A tryptophan on a helix, among charged neighbours, was the landmark of this site. It belonged to our target, an AsnC-like helix-turn-helix protein from Hyphomicrobiales.

The target sequence: MEFRYHPVRVRETREGTRFRIGRLTAIYSGDAEDVSHLVDRTYDYASPRELRWHLAERFAMPVAAVTLSGL

The starting design, an 80-residue minibinder: MSFIERVIEAMKGMSADEAKEYLRDVLRAEFAGQGGPTDEDMYEIYKIFRKFYLRYRKKDPEKAKRIFSAFVVVALELLQ

Backbone model:
């Protein structure tokens, strides 16, 4: 399953870059659905890798089944 | 109680820096025999820490966040 995200409130910290989700879109066989309501948009993610883990857990998928791209 | 759950219980008594150092050492040792963790290995551990976070944040949200954040930071370090 493919997700596209728009990072917002990007911050540099001593432990790396942090960001929040402004918008999240799921792609199903060419269809696109806004799924921003399914994530906590006030959460500061430590990397796209953490976001990928969260989406895999949220949608009960293997992490390898999650494709993630930033906008 | 699983190994990771015992690790989480130990982290409850530590400062943020102590918890990171402890977890780093524990996870390095756990994956030393295979030359380091895979993303899938860390994802399986992530699920245990996230379950803990979601349960414990009702009781002590600052400690729950501190322990979960420590895991995320250490896991990202060990995967790089």
């Amino acid at each position: 399953m493919e997700f596209r995200y728009h990072p917002v409130r990007v911050r540099e910290t001593r432990e790396g870059t942090r960001f929040r989700i402004g918008r999240l879109t799921a792609i199903y066989s060419g269809d696109a659905e806004d799924v921003s309501h399914l994530v906590d948009r006030t959460y500061d993610y430590a990397s796209p890798r953490e976001l990928r883990w969260h989406l895999a857990e949220r949608f009960a998928m293997p992490v390898a089944a999650v494709t993630l791209s930033g906008l | 109680m699983s190994f990771i759950e015992r690790v989480i219980e130990a982290m409850k008594g530590m400062s943020a820096d102590e918890a990171k150092e402890y977890l780093r050492d524990v996870l390095r040792a756990e994956f030393a025999g295979q030359g380091g963790p895979t993303d899938e290995d860390m994802y399986e551990i992530y699920k245990i820490f996230r379950k803990f976070y979601l349960r414990y944040r009702k009781k002590d949200p600052e400690k729950a966040k501190r322990i979960f954040s420590a895991f995320v930071v250490v896991a990202l370090e060990l995967l790089q």

The binder met that tryptophan, Trp53, with helices 3 and 4. All structures were modelled, and the effects on binding are estimates that no experiment has tested. Each round began from the best design so far, the reference, and was compared with it.

## Round 1: R50A and L76F

With R50A in helix 3 and L76F in helix 4, predicted affinity was much lower. Binder Arg50 had formed a salt bridge with target Glu57, while Leu76 had rested against target Ala46, Ser47 and Arg49. The variant could not be placed reliably, so the lost charge, the added bulk or both may have mattered.

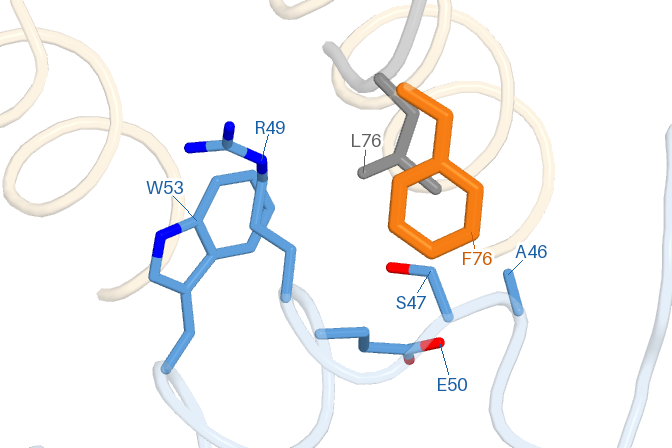
L76F overlaid on the earlier pose, with the old side chain gray, the new one orange, and target residues including Ala46, Ser47 and Arg49 blue. These views use one predicted model apiece and draw its polar contacts as dashes; a bond that most other predictions lack is treated as absent in the text.

## Round 2: F68G and F71Y

The helix 4 substitutions F68G and F71Y gave far lower predicted affinity. Binder Phe68 had leaned on target Tyr43, and Phe71 had only grazed target Trp53. No dependable complex emerged. Glycine removes packing and tends to loosen helices, but its effect could not be separated from that of tyrosine's hydroxyl.

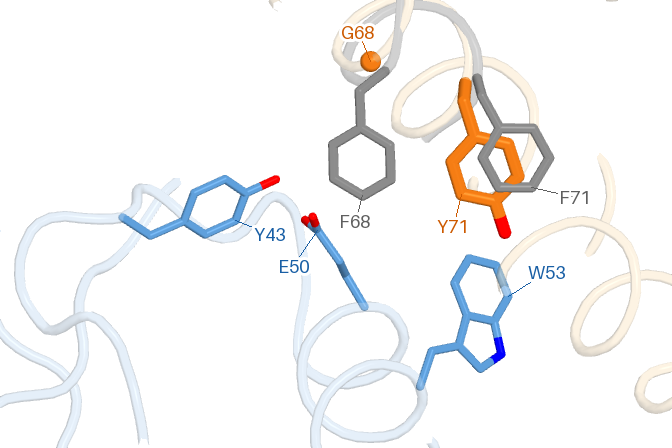
F68G and F71Y overlaid on the earlier pose, beside target Tyr43, Glu50 and Trp53.

## Round 3: D39A

D39A, in helix 3, left predicted affinity much lower. Binder Asp39 had made salt bridges with target Arg49 and Arg52 and a hydrogen bond to Trp53. Alanine can do neither, which probably explained why no convincing binding mode remained.

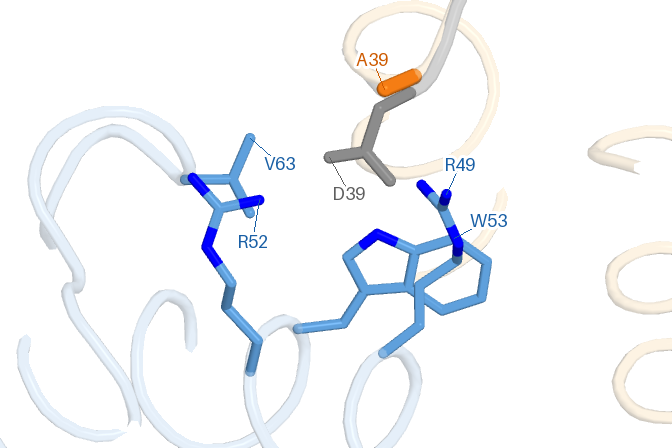
D39A overlaid on the earlier pose, near target Arg49, Arg52 and Trp53.

## Round 4: L76V

After L76V, predicted affinity was lower. The binder's shorter valine still touched target Ser47 but no longer reached Ala46 or Arg49, suggesting that reach mattered here. Binder Tyr43 also lost its packing against target Glu57. The starting design remained the reference.

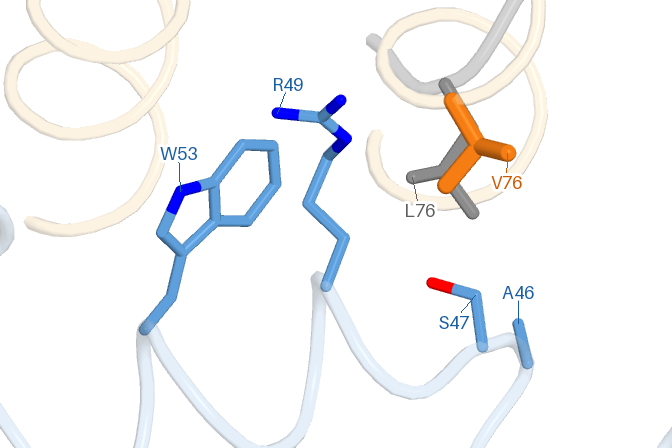
L76V beside target Ala46, Ser47 and Arg49.

## Round 5: R50E and A75G

Pairing R50E with A75G made predicted affinity far lower. The first put a negative charge where the binder had paired with target Glu57, and the second removed a helix 4 methyl group from against target Trp53. Either could have hurt, and there was no trustworthy pose to inspect.

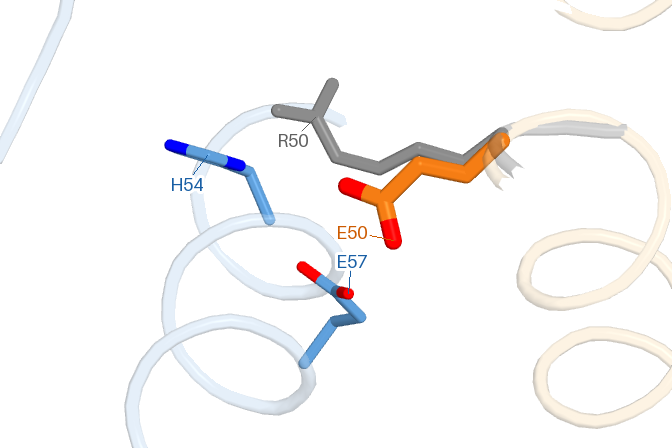
R50E overlaid on the earlier pose, with target His54 and Glu57.

## Round 6: M42L

With M42L in helix 3, predicted affinity was higher, and this variant became the reference. Leucine lay against target Trp53 as methionine had, and binder Asp39 now packed against that ring too. A branched, less flexible side chain may have given the tryptophan a firmer seat.

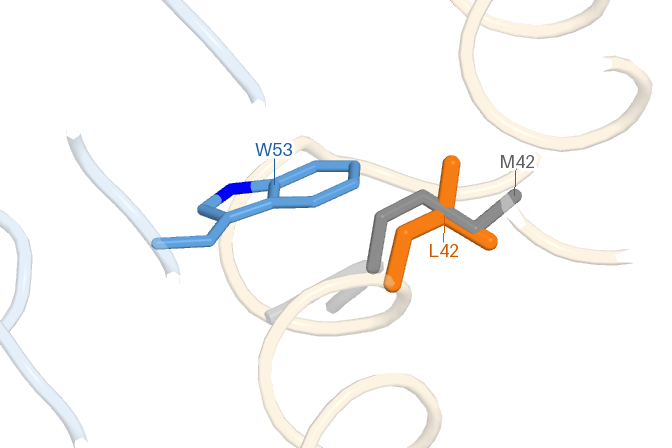
M42L beside target Trp53.

## Round 7: L79D

L79D, near the end of helix 4, brought much lower predicted affinity. Binder Leu79 had covered target Arg49 and Trp53. Aspartate might in principle have paired with the arginine, but no reliable arrangement was found, suggesting a need for nonpolar surface here.

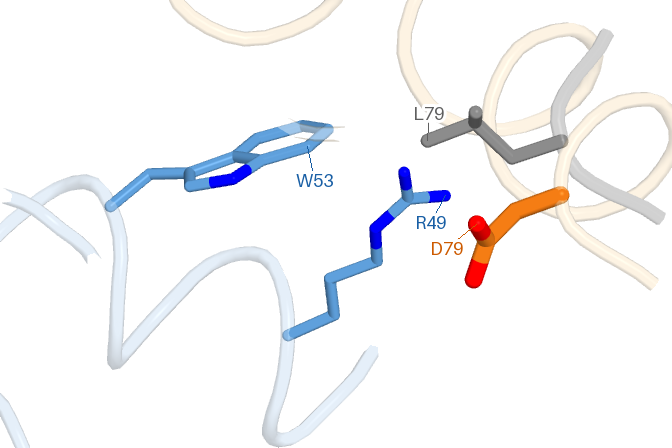
L79D with target Arg49 and Trp53.

## Round 8: I45V and F68L

Together, I45V and F68L gave higher predicted affinity, and both entered the reference. Binder position 45, in helix 3, had no consistent target contact before or after. Leu68 kept the packing against target Tyr43, which binder Tyr53 and Lys65 now joined, the lysine adding a hydrogen bond. Those gains perhaps outweighed losing binder Arg50's salt bridge to target Glu57 and Leu76's contact with target Ala46. Neither substitution could be credited alone.

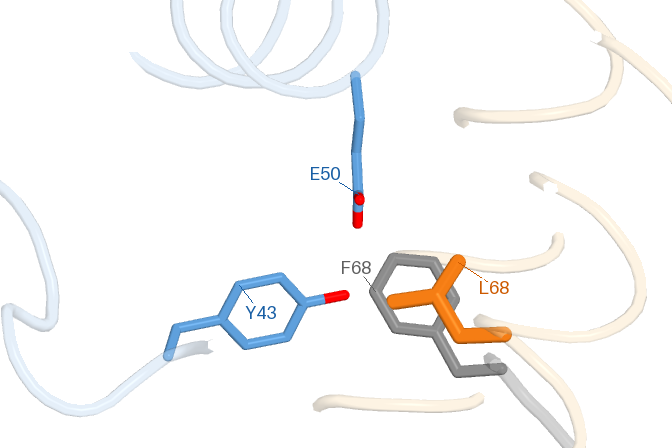
F68L near target Tyr43 and Glu50.

## Round 9: L76D

L76D moved predicted affinity higher and was carried forward. Where leucine had simply packed, binder Asp76 formed a hydrogen bond with target Ser47 and a salt bridge with Arg49. A carboxylate apparently suited this polar patch better than a hydrocarbon did. Elsewhere, binder Asp17 gained a salt bridge with target Arg14, though close to the like-charged Glu15, and binder Leu68 lost contact with target Tyr43.

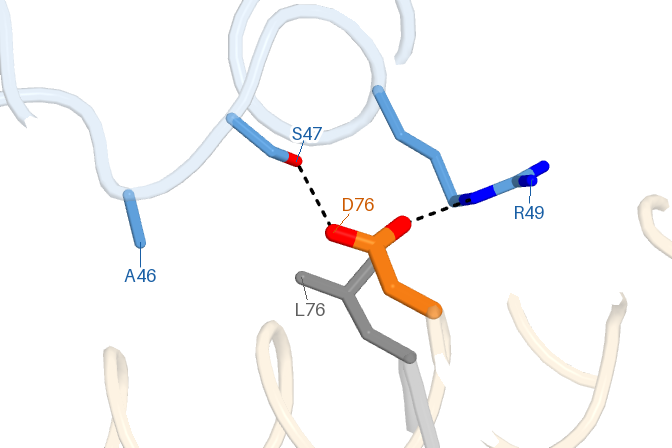
L76D beside target Ala46, Ser47 and Arg49.

## Round 10: Y46K

For Y46K, in helix 3, predicted affinity was far lower. Binder Tyr46 had spanned target Trp53 and His54. Lysine kept the tryptophan contact and paired with target Glu57, but lost His54, while binder Lys20 lost its bridge to target Glu15. The new charge pair seemed a poor exchange for a broad aromatic face.

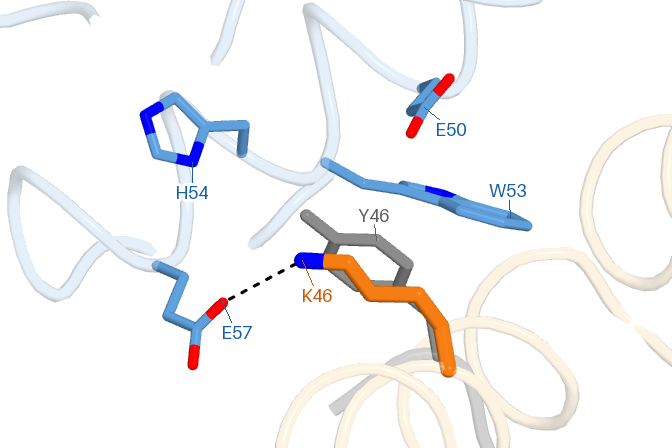
Y46K among target Glu50, Trp53, His54 and Glu57.

## Round 11: F71T

The substitution F71T resulted in lower predicted affinity. In the reference, binder Phe71 by now lay against target Trp53, whereas the small, polar threonine made no lasting target contact. New contacts between binder Tyr46 and target Glu50 apparently did not compensate.

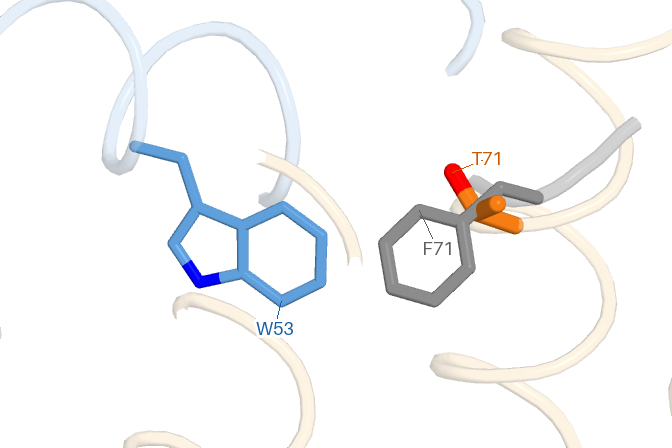
F71T with target Trp53.

## Round 12: D39W

With D39W, predicted affinity came out much lower. The binder's new tryptophan touched target Trp53, Met61, Pro62 and Val63, but the bridges to Arg49 and Arg52 disappeared and the binder shifted. Both a small and a large replacement had now fared poorly, pointing to aspartate's charge and hydrogen bonding as the likely requirement.

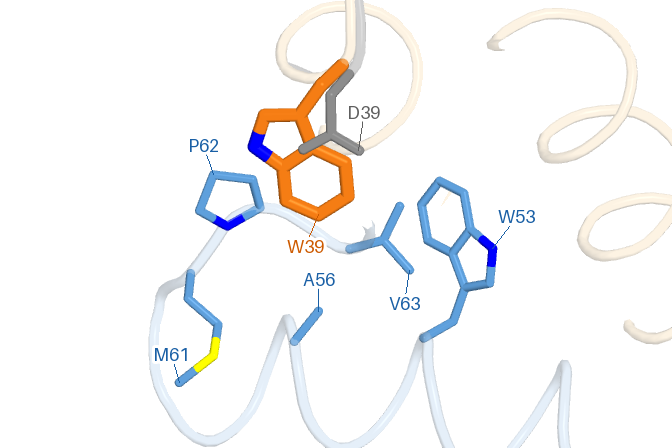
D39W with the old binder overlaid on the new pose, near target Trp53, Met61, Pro62 and Val63.

## Round 13: A75F and L79Q

Combining A75F and L79Q sent predicted affinity far lower. Binder Ala75 had sat against target Trp53, and Leu79 against target Arg49. Phenylalanine may have crowded the tryptophan, or glutamine may have weakened nonpolar packing. With paired substitutions and an uncertain pose, the cause stayed open.

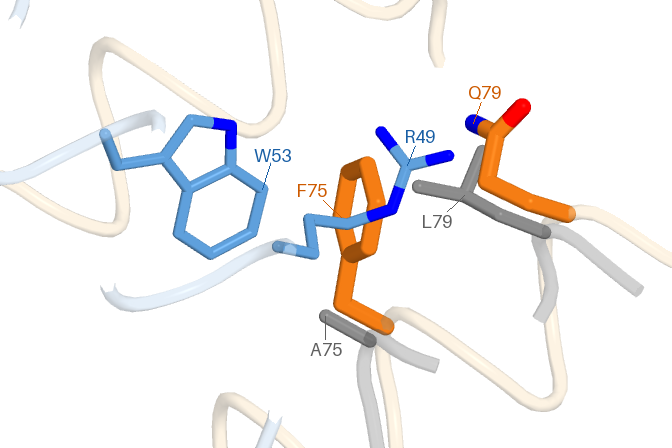
A75F and L79Q with target Arg49 and Trp53.

## Round 14: Y53M

Y53M, in helix 3, left predicted affinity about the same, and the reference stood. Binder Tyr53 had packed against target Tyr43, which methionine only brushed, so that contact seemed to contribute little.

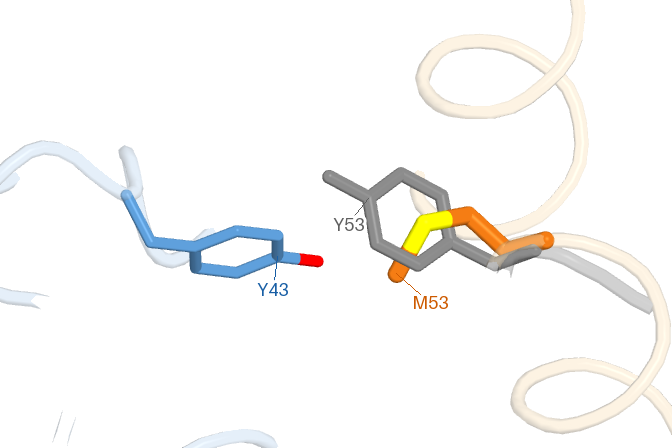
Binder Y53M beside target Tyr43.

## Round 15: D76Y

After D76Y, predicted affinity was much lower. The binder gave up its hydrogen bond to target Ser47 and its salt bridge to Arg49, and tyrosine found no stable contact in return. A bulky, neutral ring was presumably a poor match for this patch.

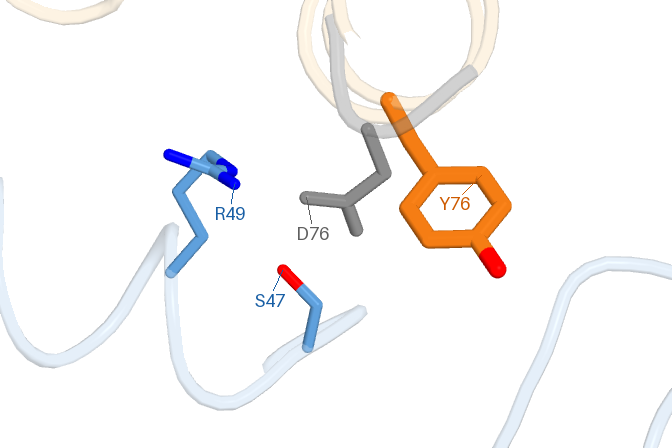
D76Y near target Ser47 and Arg49.

## Round 16: Y53W

With Y53W, predicted affinity was essentially unchanged, and the substitution was not kept. The binder's tryptophan rested on target Tyr43 much as its tyrosine had, so the larger ring offered no evident advantage.

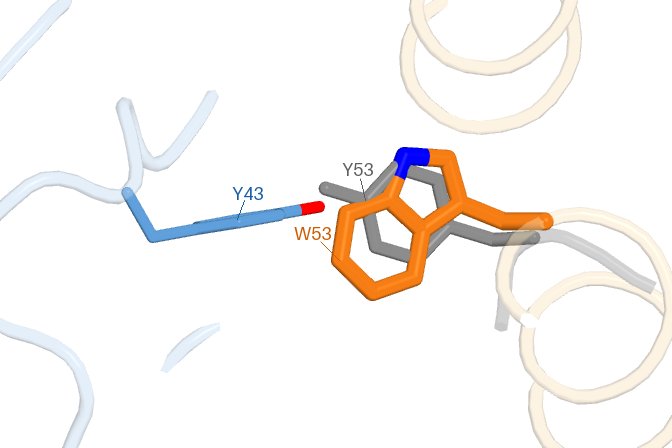
Binder Y53W beside target Tyr43.

## The final design and its lessons

The best design overall came from round 9: MSFIERVIEAMKGMSADEAKEYLRDVLRAEFAGQGGPTDEDLYEVYKIFRKFYLRYRKKDPEKAKRILSAFVVVADELLQ

It carried M42L, I45V, F68L and L76D. Its predicted affinity was far higher than the starting design's, and its interface was modelled with confidence.

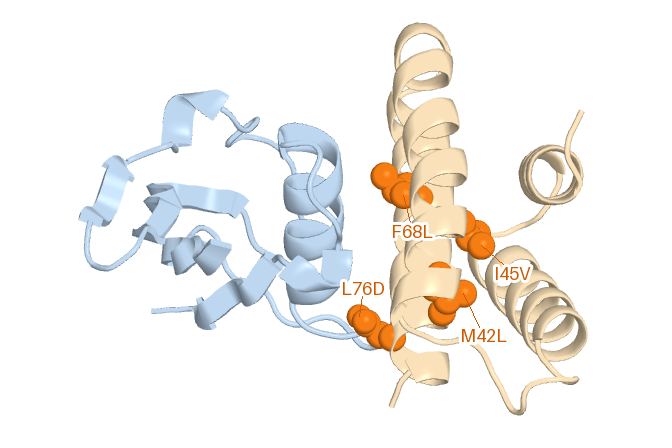
The final complex, with the target pale blue, the binder pale orange and side chains that differ from the start as orange spheres.

So what did this target want? The predictions favored a close nonpolar setting for target Trp53, built from binder Leu42, the aromatic Tyr46 and Phe71, and a small Ala75, although position 75 was only ever changed alongside another. Binder Tyr43 also lined the site but was never varied.

Beside it, they favored aspartates at binder positions 39 and 76, the first facing target Arg49 and Arg52, the second Ser47 and Arg49. Binder position 79 did better as leucine even though it touched that same Arg49, so a nearby positive charge was not reason enough to add an acid. Binder position 53 tolerated several large side chains.

The predictions argued against removing either aspartate, putting a bulky ring at binder position 39 or 76, or trading the aromatic faces at 46 and 71 for polar side chains.